Researcher: The target is the toxin ParE1 from Methylococcaceae.

Target sequence: MGSYKLSKKARADLKRIWLYGVKTHGNQRAEQYHQGLLDRFAQIAEQPYLYQAVDNIRAGYRRSVYGTDSIYYRINGGIVEIMTILGHQDTEDWL

Starting minibinder: SPEEIVEEFEEVVEEVMLEVFESGSPLAKAMLRVVKKFFAGEFGDKYASAVLPVAEEEYDEEEEKEIEKELRELLKEMKRELEEVVEEYR

Predicted complex (target, then binder):
């Protein structure tokens, strides 16, 4: 099975996204979205080359879109490193 | 530091998003559209390009200054566009 790590920045991004979701959509929906992100990280770890390469942004990076967020990651020594999660929190577009 | 500029960027974005939630005003919604446009296109790619080195935490002093310059320019551009929207609603 593939494995992944979260950078310090990605952990902070996850917290920011979760806190925003709690404030705007409540605990249950925020938790569902948070779990969806974690499931996507696991999916990325299982198939690291499935999602779009974005070498034009930074060499060696790939991007997976989940909801309104873009998950930027790289593969280092067979381990997926989730480096940052960027995007906008459009309340109408939350799944 | 680059981290501080990224935090300021994130604070500006969050403030706009929370204002839409709290007030729902036409101004707040117009400001949110600016934020969405910023992330949806060329500016979003430039922001990601500047943030990824910060996430790597593997830059030297020269790279730090270049990253800070890029992040400050992007932040200034987003603030300018937000101010333009504010002017339109005056």
């Amino acid at each position: 099975m593939g494995s992944y790590k979260l950078s310090k920045k990605a952990r902070a991004d996850l917290k920011r996204i979760w806190l925003y979701g709690v404030k705007t959509h409540g605990n249950q929906r925020a938790e569902q979205y948070h779990q969806g992100l974690l499931d996507r990280f696991a999916q990325i770890a299982e198939q690291p080359y499935l999602y779009q390469a974005v070498d034009n942004i930074r060499a060696g990076y790939r991007r997976s879109v989940y909801g309104t967020d873009s998950i930027y990651y790289r593969i280092n020594g067979g381990i997926v490193e989730i480096m940052t999660i960027l995007g906008h929190q459009d309340t109408e577009d939350w799944l | 530091s680059p981290e501080e500029i990224v935090e300021e960027f994130e604070e500006v974005v969050e403030e706009v998003m929370l204002e839409v939630f709290e007030s729902g005003s036409p101004l707040a919604k117009a400001m949110l559209r600016v934020v969405k446009k910023f992330f949806a296109g060329e500016f979003g790619d430039k922001y990601a390009s500047a943030v990824l080195p910060v996430a790597e935490e593997e830059y030297d002093e020269e790279e730090e200054k270049e990253i800070e310059k890029e992040l400050r320019e992007l932040l200034k551009e987003m603030k300018r566009e937000l101010e333009e929207v504010v002017e339109e609603y005056r």

All structures and effects on binding here are computed, and none is measured.

What happens with S to Y at position 49 of the binder?

Modeller: It comes out behind in the prediction, so the starting design remains the reference. S49, in helix 3, rests against the target's I57 and hydrogen-bonds to its backbone. Tyrosine keeps the packing but loses the bond, which may need a short side chain.

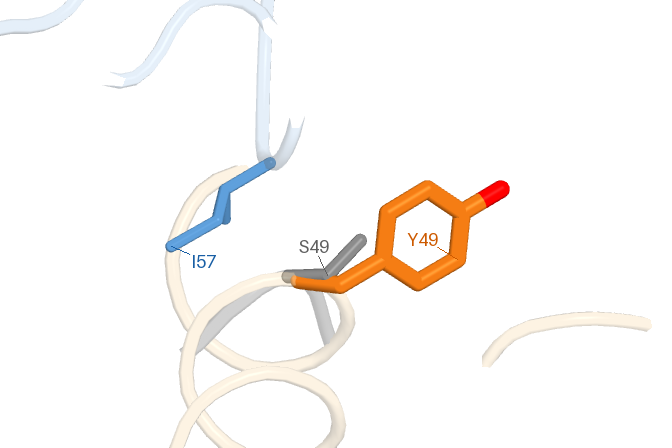
S to Y at binder position 49 beside target I57, with the old side chain gray, the new one orange and target residues blue. Throughout, dashed lines are the polar contacts of just the one model drawn; the description keeps to bonds found in a majority of the models.

Researcher: What about L to Y at position 18 with A to V at position 48?

Modeller: This mutant comes out ahead and becomes the reference. In helix 1, Y18 keeps leucine's contact with target Y20 and also reaches K23. In helix 3, V48 touches target I57 as well as Y72. Both larger side chains plausibly cover more surface, but neither can be credited alone.

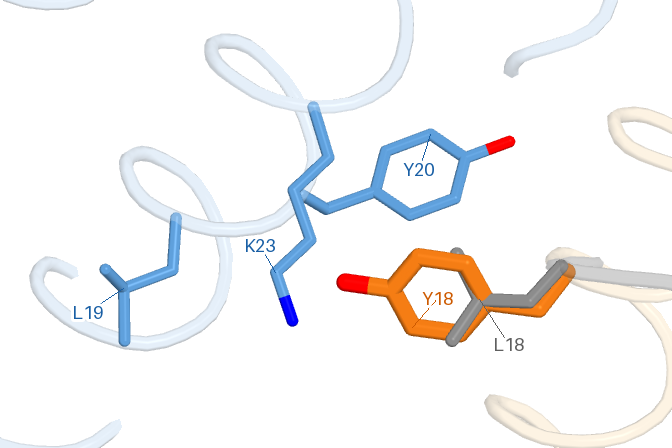
L to Y at position 18, with target L19, Y20 and K23.

Researcher: On that reference, how does L to F at position 52 fare?

Modeller: The prediction puts it far behind. L52, in helix 3, nestles against target R58, Y61 and T84. Phenylalanine adds target I57 and Y72, while binder S49 stops packing against I57. The rigid ring may crowd a site that leucine already fills.

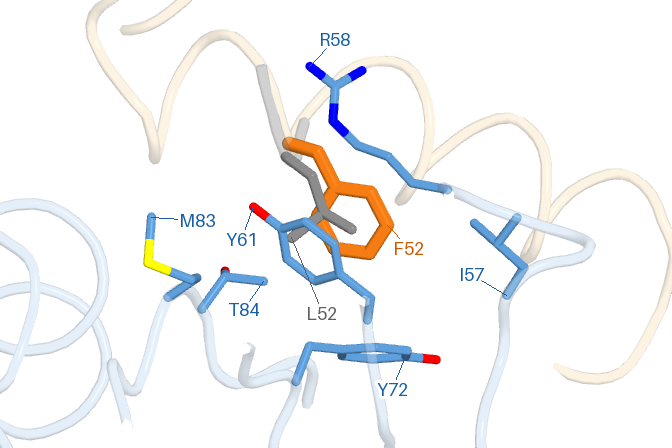
L to F at position 52, among target I57, R58, Y61, Y72 and T84.

Researcher: And V to W at position 48?

Modeller: That also lands far behind. Tryptophan extends beyond target I57 and Y72 to T84 and L86, but binder Y47 and S49 lose their packing against L86 and I57, respectively. Its bulk seems to come at its neighbours' expense.

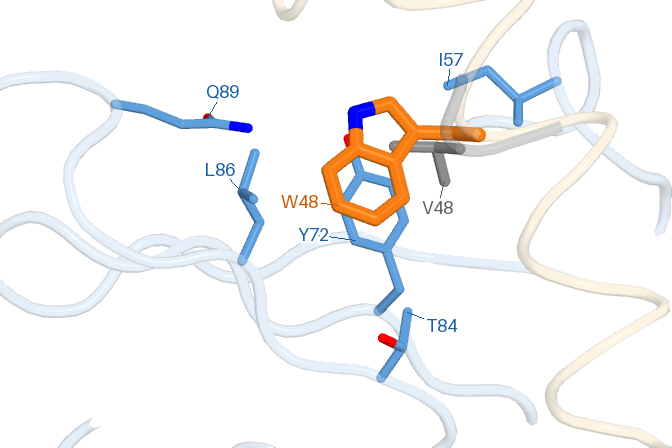
V to W at position 48, with target I57, Y72, T84 and L86.

Researcher: What about V to T at position 35 with E to Q at position 57?

Modeller: The pair comes out behind. V35, in helix 2, grazes target Q89, and threonine grazes H88 instead. The binder's loop residue 57 loses its faint contact with target K8. Elsewhere, binder Y18 leaves target Y20, but these shifts do not single out either mutation.

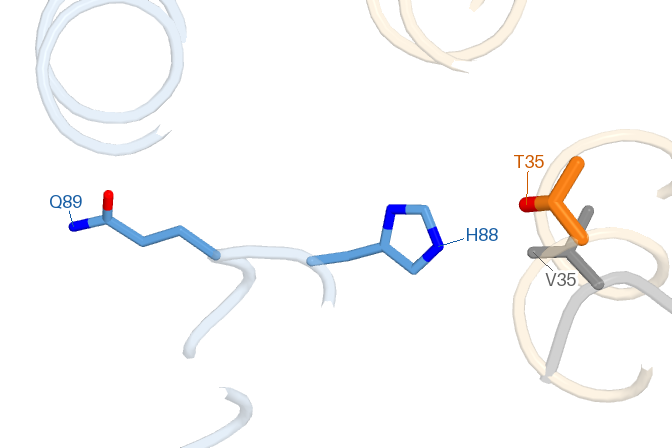
V to T at position 35, near target H88 and Q89.

Researcher: Suppose V to L at position 48 comes with S to E at position 49.

Modeller: That mutant falls behind the reference. Leucine adds contact with target L86, while glutamate loses the hydrogen bond to the backbone of target I57. Tyrosine at 49 loses it too, making that bond a likely cause, though leucine may contribute.

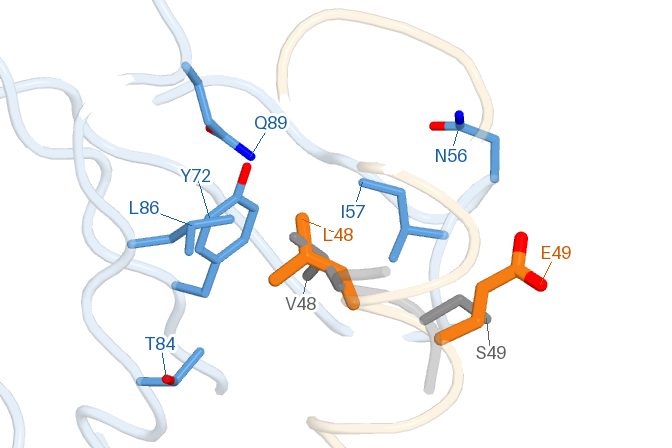
V to L at position 48 and S to E at position 49, with target I57, Y72 and L86.

Researcher: What does M to I at position 17 do?

Modeller: It comes out behind. M17, in helix 1, lies against target Y20, H88 and T91, and isoleucine keeps only Y20 and H88. Methionine's longer, flexible chain probably spans this patch better.

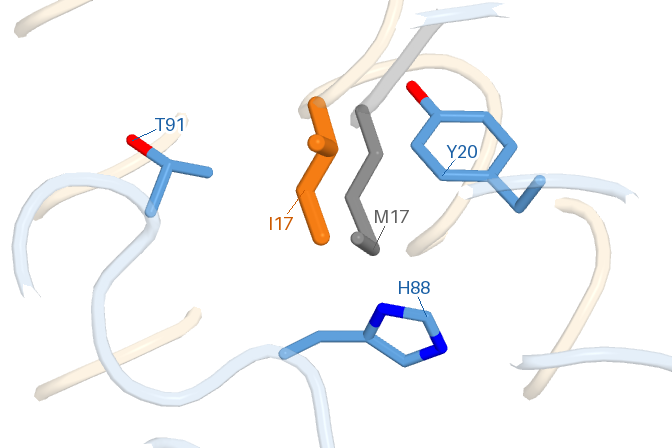
M to I at position 17, with target Y20, H88 and T91.

Researcher: And Y to D at position 18?

Modeller: The prediction places it behind. Aspartate forms a salt bridge with target K23 but gives up the ring's packing against Y20 and K23. The charge pair apparently cannot replace that broad contact.

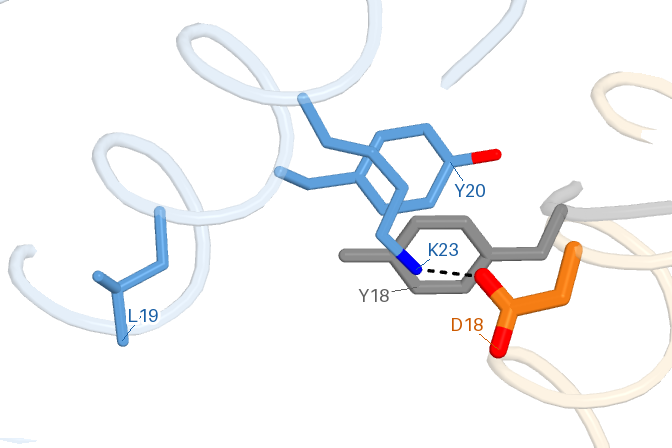
Y to D at position 18, beside target L19, Y20 and K23.

Researcher: How about K to Y at position 36?

Modeller: This one ends up behind too. K36, in helix 2, touches target Q89 and forms a salt bridge with D90. Uncharged tyrosine leans on target H88 instead, and binder Y18 loses its packing. Either loss could matter.

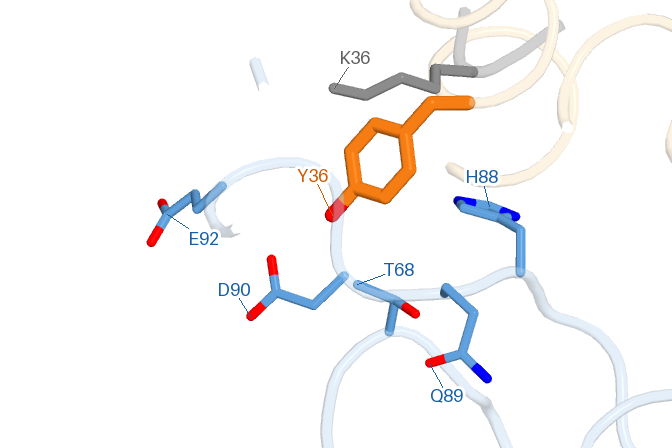
K to Y at position 36, with target H88, Q89 and D90.

Researcher: What about K to N at position 36 with V to A at position 48?

Modeller: They come out about level, and the reference keeps K36 and V48. Asparagine trades the salt bridge for a hydrogen bond to target H88, while alanine still touches target I57 and Y72. Each mutation may be harmless, or their effects may cancel.

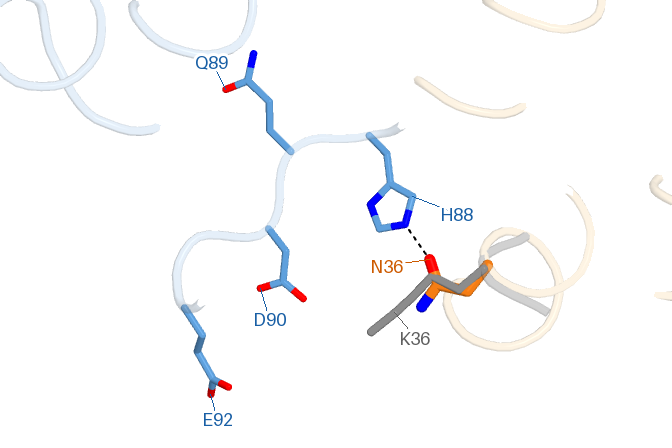
K to N at position 36, with target H88, Q89 and D90.

Researcher: And V to L at position 35?

Modeller: The prediction is essentially unchanged, so V35 stays. Valine only brushes target Q89, and leucine makes no lasting contact, so there seems little to lose.

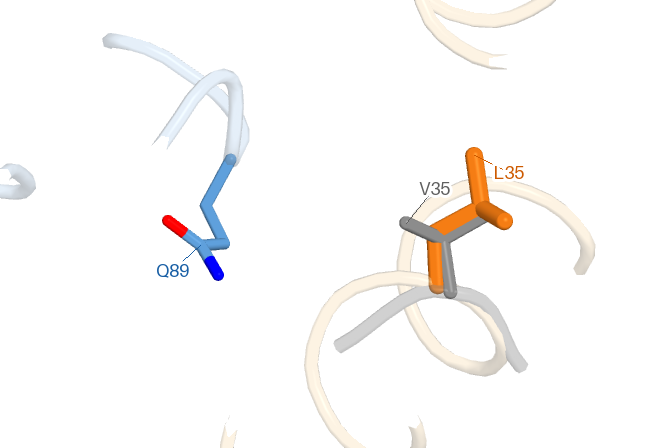
V to L at position 35, near target Q89.

Researcher: What happens with F to E at position 21?

Modeller: It comes out far behind. F21, in helix 1, rests on target T24. The mutant cannot be placed reliably on the target, so its contacts are unknown. Replacing a nonpolar ring with a charge may remove an important anchor.

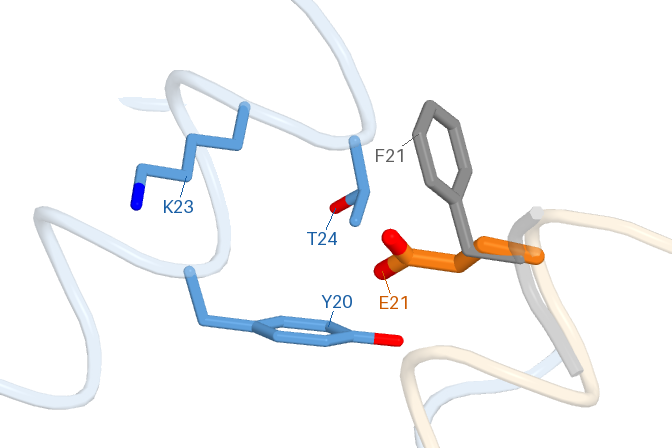
F to E at position 21, overlaid on the reference's pose, with target Y20, K23 and T24.

Researcher: How does P to A at position 53 fare?

Modeller: It comes out ahead in the prediction and joins Y18 and V48 in the reference. Proline presses against target R58, whereas alanine only skims it. Binder S49 gains a hydrogen bond to that arginine, and V48 reaches target L86. Alanine suits a helix better than proline, so it may let helix 3 settle more favorably.

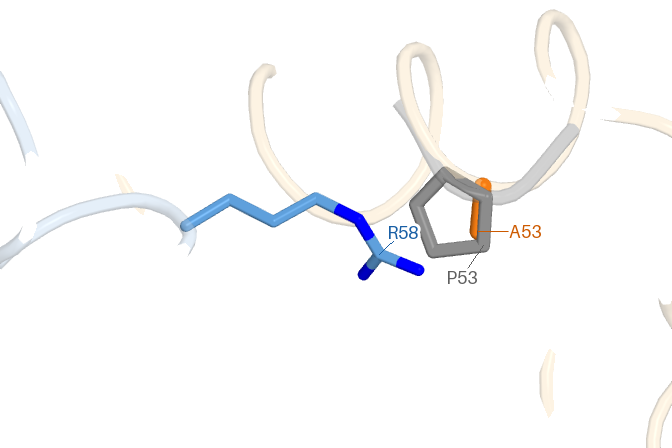
P to A at position 53, beside target R58.

Researcher: What about E to K at position 22?

Modeller: It finishes about even and is not kept. Neither side chain at this helix 1 position holds a contact with the target, which probably explains why reversing the charge matters little.

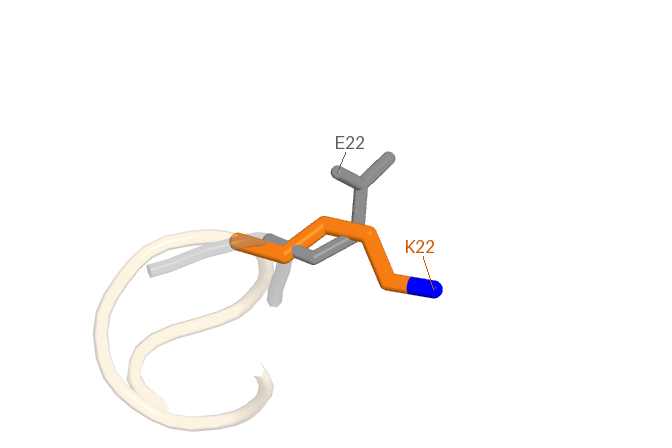
E to K at position 22, with no target residue close enough to draw.

Researcher: And V to M at position 13 with K to E at position 37?

Modeller: Together they fall far behind. V13, in helix 1, grazes target Q89, while methionine lies against target W94. Position 37, in helix 2, has no stable target contact either way. Binder E10 loses its packing and salt bridge with target R16, which may contribute, but this mutant cannot separate the two mutations.

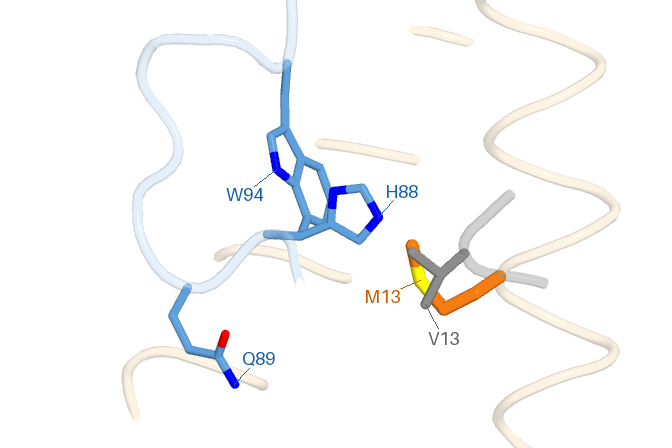
V to M at position 13, with target H88, Q89 and W94.

Researcher: What if V to M at position 13 comes with E to K at position 22?

Modeller: That comes out roughly level, leaving the reference in place. Neither new side chain keeps hold of the target. Since M13 is tolerated here, the previous setback probably involves E37, alone or with M13, although direct contacts do not explain why.

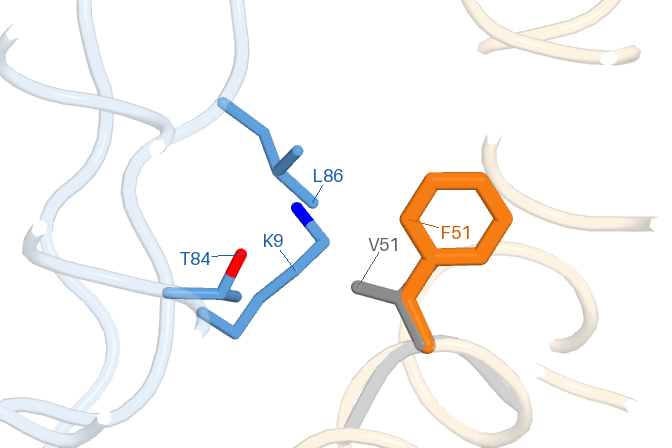
Modeller: A separate mutant, which precedes that pairing, is V to F at position 51.

Researcher: How does that one compare with the same reference?

Modeller: It comes out far behind. V51, in helix 3, sits against target T84, while phenylalanine shifts to L86, suggesting that the ring is too large for valine's site.

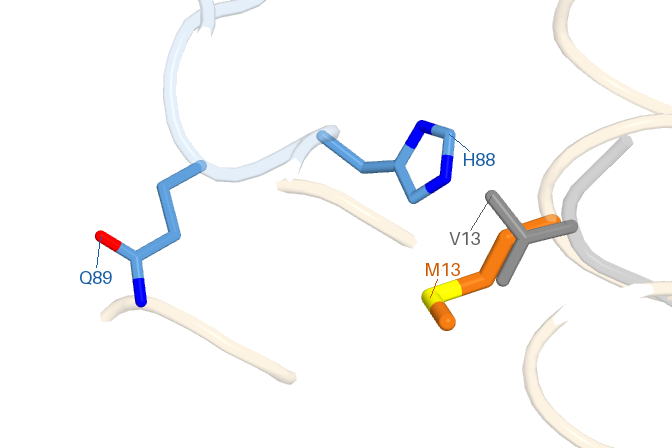
V to M at position 13, near target H88 and Q89.

Researcher: Which design is best overall?

Modeller: The one carrying L to Y at position 18, A to V at position 48 and P to A at position 53. It comes out far ahead of the start, with a confidently predicted interface.

Final sequence: SPEEIVEEFEEVVEEVMYEVFESGSPLAKAMLRVVKKFFAGEFGDKYVSAVLAVAEEEYDEEEEKEIEKELRELLKEMKRELEEVVEEYR

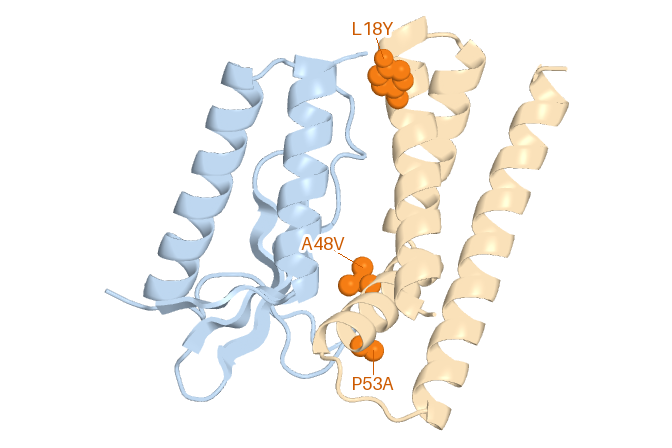
The final complex, with the target pale blue, the binder pale orange and side chains that differ from the start as orange spheres.

Researcher: What does this target want from a binder?

Modeller: In binder helix 3, the predictions favor modest nonpolar side chains at 48, 51 and 52, facing the target patch around I57, Y72 and T84. They also favor serine at 49 for hydrogen bonding and alanine over proline at 53. In helix 1, they favor flexible M17 and aromatic Y18 and F21 along target Y20, K23 and T24. Binder E10 pairs with target K9 and R16, and binder E56 with target R58 and R74, though neither glutamate is tested by mutation.

The predictions argue against aromatic bulk at binder positions 48, 51 and 52, acidic replacements for the rings at 18 and 21, and losing the hydrogen bond from S49 to the target's backbone.